Designing a minibinder against the Mll5951 protein

A tryptophan sits in a loop of the Mll5951 protein from Alphaproteobacteria, offering its broad aromatic ring to any partner that can cover it. Around it lie phenylalanines, a short stretch of helix and several charged side chains. This is the site our 91-residue minibinder faces.

Target sequence: MIETLESNHPSAYSLTMPFARKLILHVPVSDETLLDGFVEQCLNDGVSLVAVVGPGCARVEDIIDEIVVGDGSDETRFISTTSHPDEPFEDVLNMARAWEFERGDPVEEVRL

Starting binder: MLIEEIEYSIPSKDGSKTYRASQTVEFDEESGLYLVTIIITDEDGNELEYEEEFFSEKIALTFIDMLEKRAKKNASMVISKLEEQVELRNQ

This is the structural model for those sequences.
């Protein structure tokens, strides 16, 4: 179920917007084959952090790390990742807000 | 109450300077929050100080551990943020 970008705005405009620089990715994901495209979009949009929350988040984080690295030949591919199986969501959100000392960068929640 | 303290050194990009980093997690019994303090100091005594509060000890420790690893892997980012703060203060 895709809920995040349609709460109170015309949904036709949301699919092509770049991600914010800091993301919280909620698991479970509906289809893990989407993770390749998700990571490539994150790299293209300049995402600096992906914090993964929900059941099985550590596995999804590992998959994301693997996609970011690829074959290891491209050092410009860089995203910091974390997983938070037990922490309160408010804490994860505050950590993402504080990431890299710049609280003005927005945090976006993503559900795939 | 002091929960954790991490101290380490970060060499500058060209190796001509060394920055010191001190990261602490303290528990404030009055508020029930974990205070994270991060101080990075250059050799001239200029400081970057950052503070943040968390409800959970675990995420506070995760935050300072990740920042230490980030700084050791990408020192230029941390140094650039420190230098920006120093420059803003001198204006």
């Amino acid at each position: 179920m895709i809920e995040t970008l349609e709460s109170n705005h015309p949904s036709a405009y949301s699919l092509t917007m770049p991600f914010a620089r800091k993301l919280i990715l909620h698991v479970p994901v509906s289809d893990e084959t989407l993770l390749d495209g998700f990571v490539e979009q994150c790299l293209n949009d300049g995402v600096s952090l992906v914090a993964v929350v929900g059941p099985g988040c550590a596995r999804v984080e590992d998959i994301i790390d693997e996609i970011v690295v690829g074959d290891g030949s491209d050092e410009t591919r860089f995203i910091s990742t974390t997983s938070h199986p037990d922490e309160p969501f408010e804490d994860v959100l505050n950590m993402a807000r504080a990431w890299e000392f710049e609280r003005g960068d927005p945090v976006e929640e993503v559900r795939l | 109450m002091l929960i954790e303290e991490i101290e380490y050194s970060i060499p500058s990009k060209d190796g001509s300077k060394t920055y010191r980093a001190s990261q602490t997690v303290e528990f404030d019994e009055e508020s029930g929050l974990y205070l994270v303090t991060i101080i990075i100091t250059d050799e001239d005594g200029n400081e970057l100080e950052y503070e943040e509060e968390f409800f959970s000890e675990k995420i506070a420790l995760t935050f300072i551990d990740m920042l230490e690893k980030r700084a050791k892997k990408n020192a230029s980012m941390v140094i650039s943020k420190l230098e920006e703060q120093v420059e803003l203060r001198n204006q």

Every structure and outcome here is computed, and none comes from a laboratory measurement.

In the starting model, the binder's fourth strand and first helix meet the target helix that carries Asp91, Met95 and Ala98, along with the loop holding Trp99 and Phe101. Each round makes one or more substitutions in the parent, meaning the best binder so far.

1. Problem: How should Met66→Leu rank against the parent in binding? Solution: Above it, by prediction, so Leu66 is kept. Both side chains reach from the binder's first helix to target Thr82 and Trp99. Leucine is less flexible than methionine and may fill the same space at a smaller cost in lost motion.

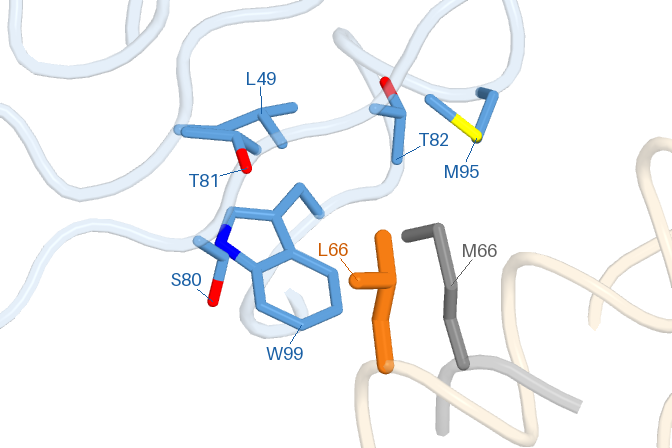
Met66→Leu, with the old side chain in gray, the new one in orange, and target residues including Thr82, Met95 and Trp99 in blue. Throughout, dashed lines are the polar contacts of just the one model drawn; the text follows the consensus of the predictions, so the two can differ.

2. Problem: Would Glu5→Leu/Phe54→Trp/Leu67→Val/Glu68→Val bind less well than the parent? Solution: Yes, it is predicted to bind far less well. In the parent, Phe54 lies against target Met95 and Ala98, Leu67 meets target Phe101, and neither glutamate has a steady partner. The variant cannot be placed reliably on the target. Tryptophan may be too bulky here, but this round cannot single out one substitution.

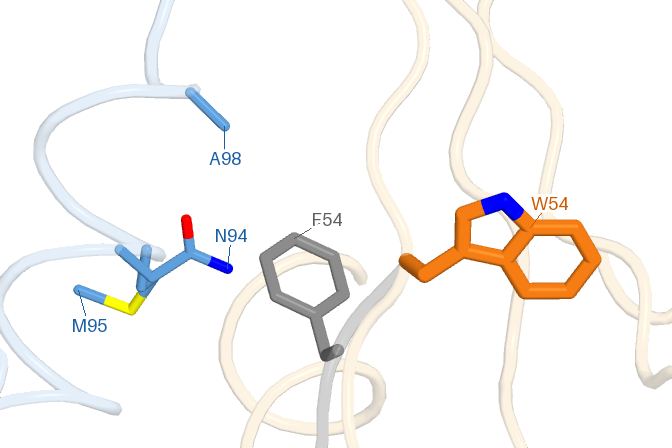
Phe54→Trp beside target Asn94, Met95 and Ala98.

3. Problem: Does Lys81→Glu weaken or strengthen the association? Solution: It weakens the predicted association. Lys81, in the binder's second helix, touches target Phe101 and forms a salt bridge with target Glu102. Reversing the charge probably turns attraction into repulsion, although the variant's placement is too uncertain to show this.

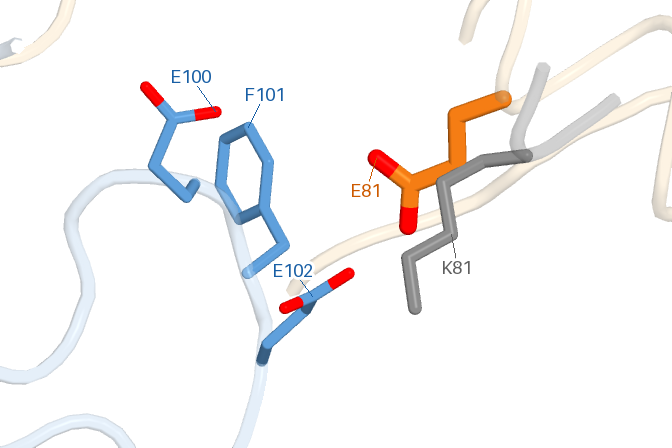
Lys81→Glu beside target Glu100, Phe101 and Glu102.

4. Problem: Would swapping the parent for Leu67→Val improve our hit? Solution: Yes, it is a predicted improvement, and Val67 carries forward. This first-helix position touches target Phe101 before and after. The shorter side chain may leave the aromatic ring more room while keeping its surroundings nonpolar.

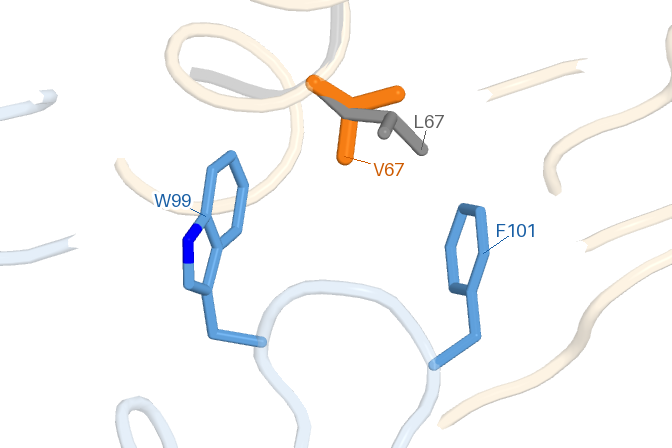
Leu67→Val near target Trp99 and Phe101.

5. Problem: Where should Glu52→Met rank against the parent? Solution: Far below it in predicted binding. Methionine still reaches target Ala98 from the fourth strand but cannot make glutamate's salt bridge with target Arg103. Contacts elsewhere are both gained and lost, so the missing charge pair is a likely cause, though perhaps not the only one.

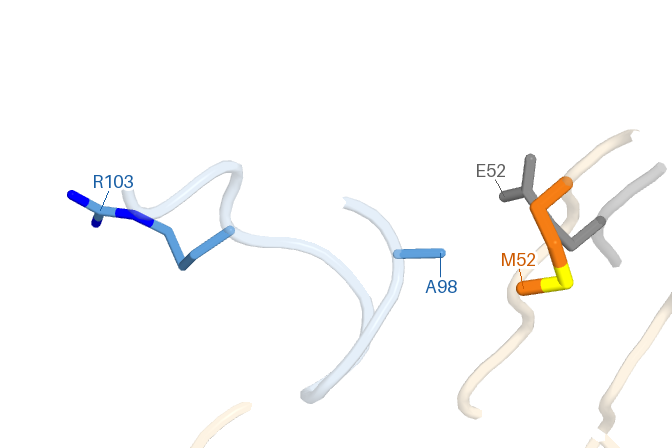
Glu52→Met with target Ala98 and Arg103.

6. Problem: Would Phe54→Val bind less well than the parent? Solution: Yes, far less well in the prediction. The phenylalanine ring extends from the fourth strand across target Met95 and Ala98, and without it no dependable bound arrangement emerges. Valine is also hydrophobic, but probably too short to cover this face of the target helix.

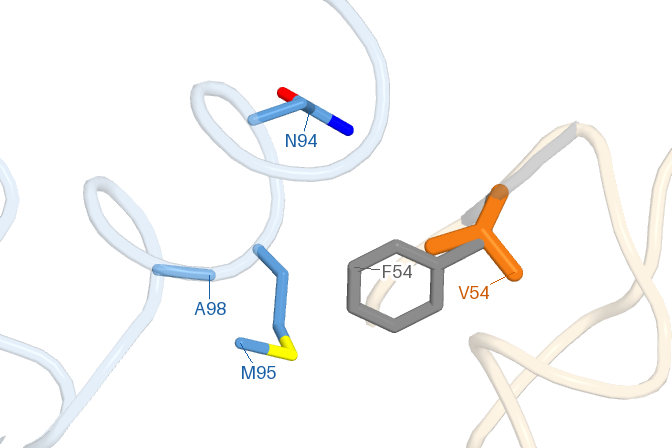
Phe54→Val, laid onto the parent's pose, with target Asn94, Met95 and Ala98.

7. Problem: Does Ile79→Val weaken or strengthen the association? Solution: It strengthens the modelled association and gives us a new parent. Neither side chain at this second-helix position makes lasting contact with the target, and some contacts elsewhere disappear. The contacts do not explain the gain.

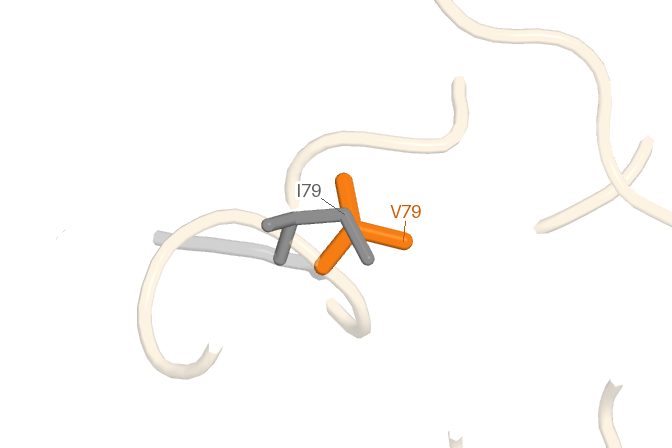
Ile79→Val, with no target residue close enough to draw.

8. Problem: Would adopting Met77→Ser improve our hit? Solution: No, it is a large predicted setback. Met77 reaches from the binder's second helix to target Trp99, Glu100 and Phe101, while small, polar serine holds none of them. Binder Ile38 also loses touch with target Phe101. The likely cost is leaving the aromatic loop less covered.

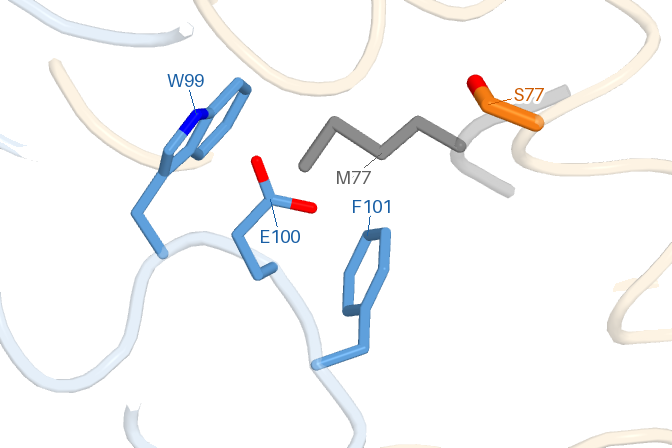
Met77→Ser beside target Trp99, Glu100 and Phe101.

9. Problem: How should Leu66→Val rank against the parent? Solution: Far below it in computed binding. Leu66 rests against target Ser80, Thr82 and Trp99, whereas the valine variant has no trustworthy placement. Valine is shorter than both leucine and methionine and less suited to a helix, so it may fail to span this gap.

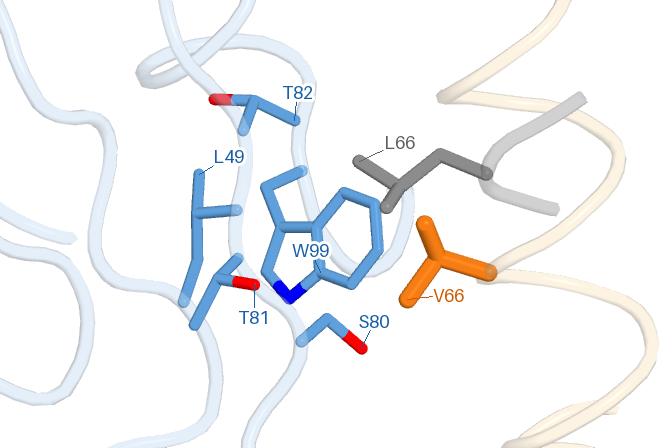
Leu66→Val among target Leu49, Ser80, Thr81, Thr82 and Trp99.

10. Problem: Would Met77→Leu bind less well than the parent? Solution: Yes, it is expected to bind far less well. Methionine's contacts with target Trp99, Glu100 and Phe101 shrink to a graze of Glu100, although binder Thr62 and Leu66 pick up target Met95. In this parent, branched leucine seems unable to follow methionine's path to the loop.

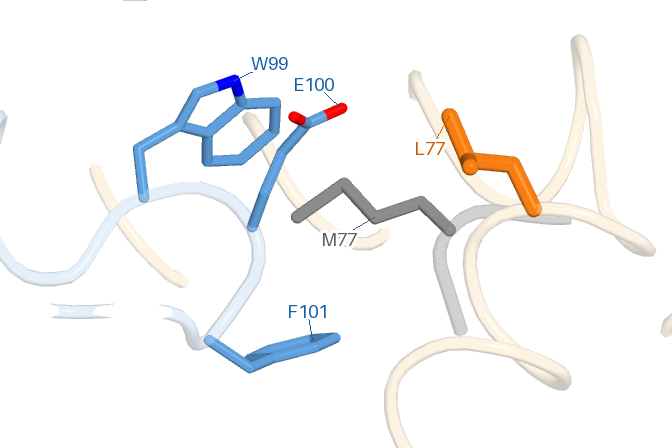
Met77→Leu beside target Trp99, Glu100 and Phe101.

11. Problem: Does Thr62→His weaken or strengthen the association? Solution: It greatly weakens the predicted association. The compact threonine in the binder's first helix sits against target Thr82. With histidine the complex is poorly defined, perhaps because the ring crowds a closely fitted spot.

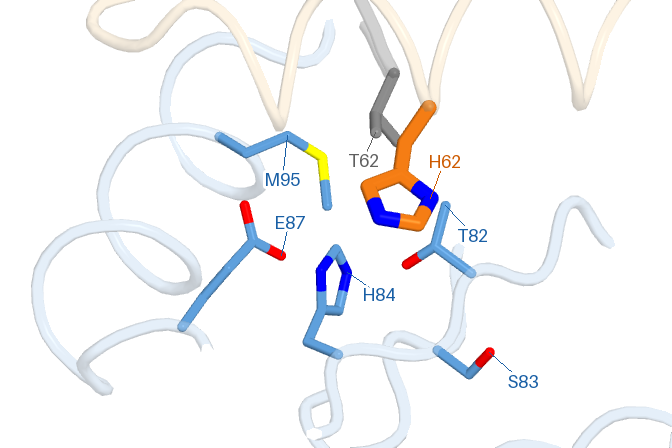
Thr62→His near target Thr82, His84, Glu87 and Met95.

12. Problem: Would trading the parent for Phe55→Asn improve our hit? Solution: No, the prediction is a setback. Either residue in this binder loop only brushes target Asp91. Some packing is gained elsewhere, but the backbone hydrogen bond from binder Glu53 to target Asn94 is lost, which may account for the decline.

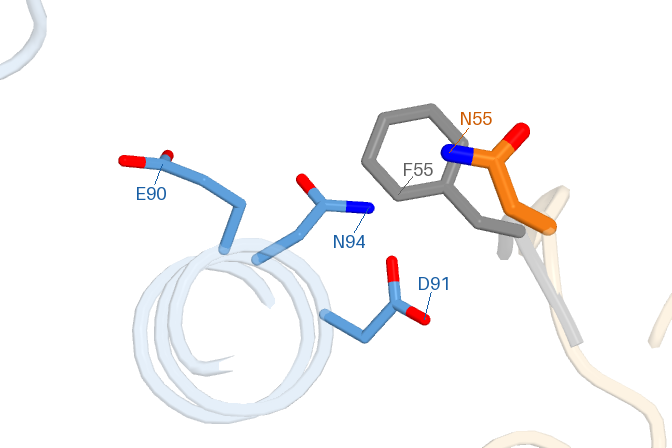
Phe55→Asn near target Glu90, Asp91 and Asn94.

13. Problem: Where does Glu52→Trp rank against the parent? Solution: Below it in predicted binding. Tryptophan keeps the contacts with target Ala98 and Phe101 but gives up the salt bridge to target Arg103, and binder Phe63 comes away from Phe101. As with methionine, nonpolar bulk appears to be a poor replacement for the charge.

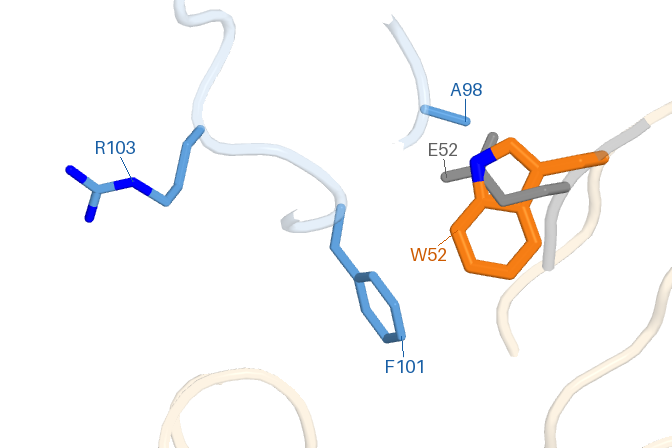
Glu52→Trp with target Ala98, Phe101 and Arg103.

14. Problem: Would Glu26→Asp bind less well than the parent? Solution: Yes, less well by computation. This second-strand position keeps its negative charge and has no consistent target contact in either form, so the interface offers no explanation.

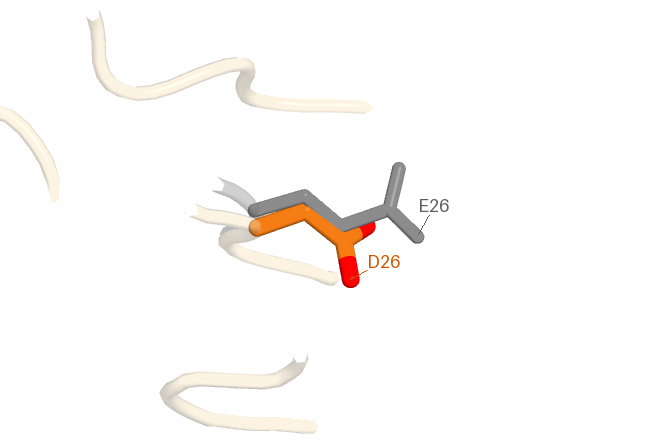
Glu26→Asp, with no target residue near enough to show.

15. Problem: Does Phe55→Lys weaken or strengthen the association? Solution: It weakens the modelled association. Lysine replaces a faint touch on target Asp91 with a salt bridge to target Glu90. However, binder Glu53 again loses its backbone hydrogen bond to target Asn94, suggesting that the new charge pair does not make up for disturbing the neighbouring strand.

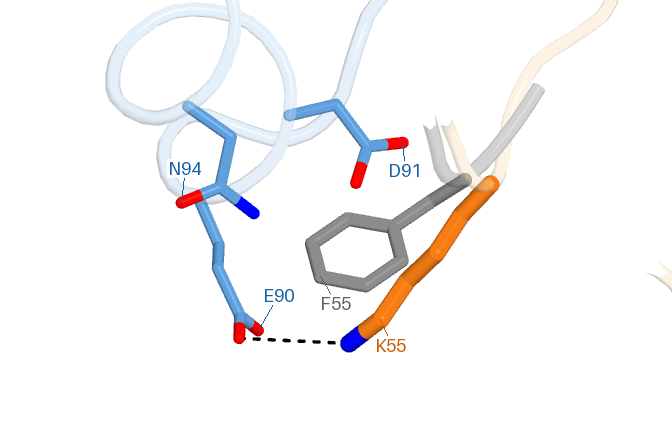
Phe55→Lys near target Glu90, Asp91 and Asn94.

16. Problem: Would switching to Val67→Leu improve our hit? Solution: No, it is a large computed setback. Valine now only skims target Trp99 and Phe101, while leucine rests more fully on Phe101. The result agrees with round 4 and suggests that extra bulk here interferes with the fit of the target loop.

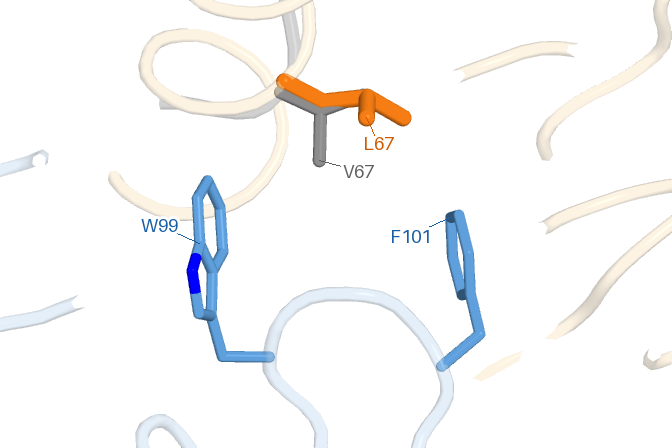
Val67→Leu near target Trp99 and Phe101.

17. Problem: How should Tyr50→Arg/Lys58→Glu/Leu66→Glu/Arg70→Tyr rank against the parent? Solution: Far below it in predicted binding. In the parent, Tyr50 meets target Phe101, Lys58 meets target Glu87, and Leu66 and Arg70 both lie against target Trp99. The variant finds no convincing position on the target. A buried charge at binder position 66 or repulsion from target Glu87 could contribute, but the effects cannot be separated.

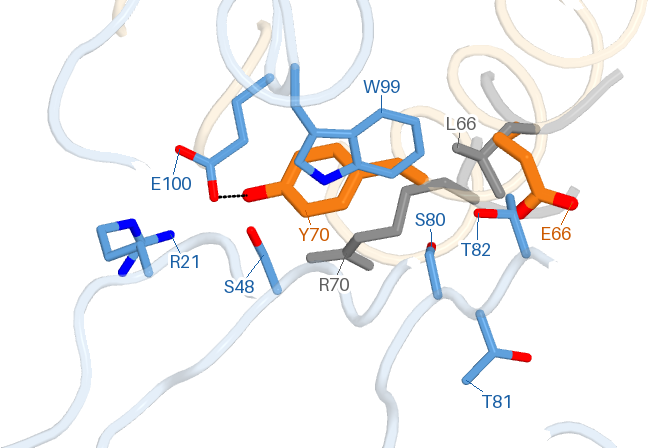
Arg70→Tyr/Leu66→Glu with target residues including Arg21, Thr82, Trp99 and Glu100.

18. Problem: Would Phe55→Asn/Asn74→Asp/Met77→Leu/Gln85→Glu bind less well than the parent? Solution: No, it is predicted to bind better, and all four substitutions are kept. Binder position 55 still grazes target Asp91, and positions 74 and 85 have no steady target partner before or after. Leu77 lacks methionine's contact with target Phe101 but this time holds Trp99 and Glu100, while binder Thr62 and Leu66 gain target Met95. Asn55 and Leu77 each fare worse alone, so the new acidic residues may change how they settle, but no single substitution can take the credit.

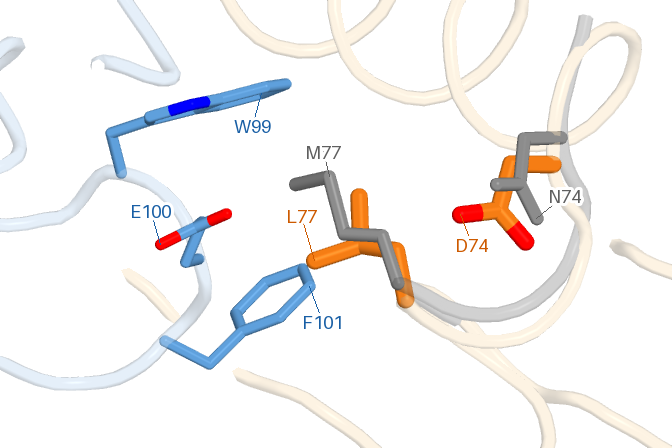
Met77→Leu/Asn74→Asp with target Trp99, Glu100 and Phe101.

19. Problem: Does Glu53→His/Ser56→Arg/Ile59→Asn/Lys73→Tyr weaken or strengthen the association? Solution: It sharply weakens the predicted association, and the parent stays. The parent's Ile59 nestles among target Glu87, Asp91, Val92 and Met95, and its Ser56 brushes Asp91. Its Glu53 backbone hydrogen bonds to target Asn94, while its Lys73 bonds to the backbone of target Glu75 and lies against target Phe78. The variant's bound geometry is uncertain. Losing the hydrophobic isoleucine is one plausible cause among several.

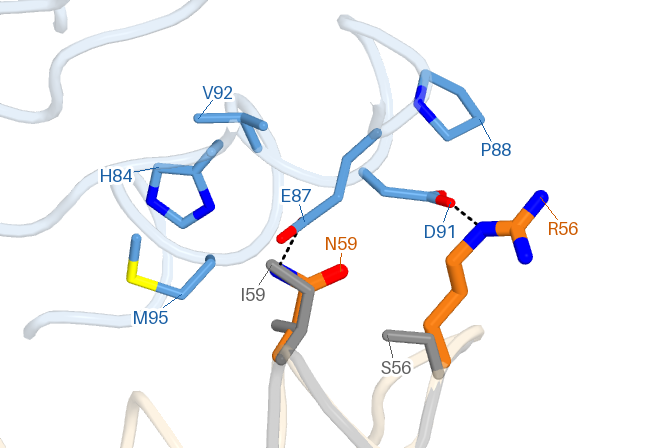
Ile59→Asn/Ser56→Arg with target residues including Glu87, Asp91, Val92 and Met95.

The best design is the one from round 18, which is predicted to bind far better than the starting binder. It carries Phe55→Asn/Met66→Leu/Leu67→Val/Asn74→Asp/Met77→Leu/Ile79→Val/Gln85→Glu.

Final binder: MLIEEIEYSIPSKDGSKTYRASQTVEFDEESGLYLVTIIITDEDGNELEYEEEFNSEKIALTFIDLVEKRAKKDASLVVSKLEEEVELRNQ

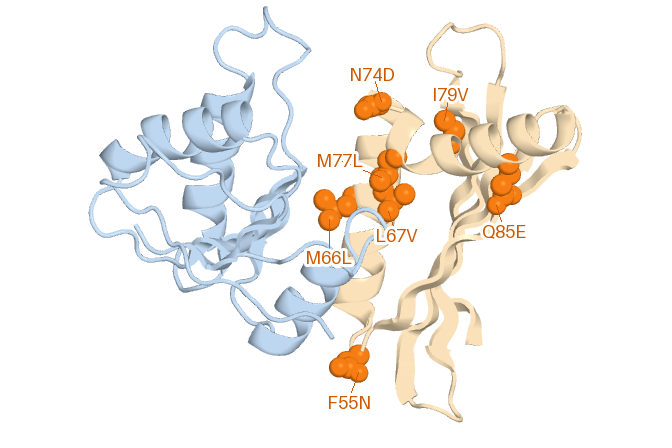
The whole final complex, with the target in pale blue, the binder in pale orange, and side chains that differ from the start as orange spheres.

What does this target want from a binder? The predictions favor a carefully sized nonpolar surface around target Trp99 and Phe101. On the binder, that means leucine over methionine or valine at 66, and valine over leucine at 67. Position 77 calls for a hydrophobic side chain that reaches the loop: methionine, or leucine in the company of the other round 18 substitutions. Binder Ile38, Tyr50, Phe63 and Arg70 complete the cover, though none is tested alone.

Toward the target helix and nearby strand, the favored binder keeps aromatic Phe54, hydrophobic Ile59 and compact Thr62. Polar links surround this packing, including binder Glu52 to target Arg103, binder Arg70 to target Glu100, and the binder's Glu53 backbone to target Asn94.

The predictions argue against removing the binder's negative charge at 52, reversing the charge at 81, putting small side chains at 54, 66 or 77, or adding bulk at 62 or 67. They favor fit over sheer added contact, with each side chain judged in the context of the rest of the binder.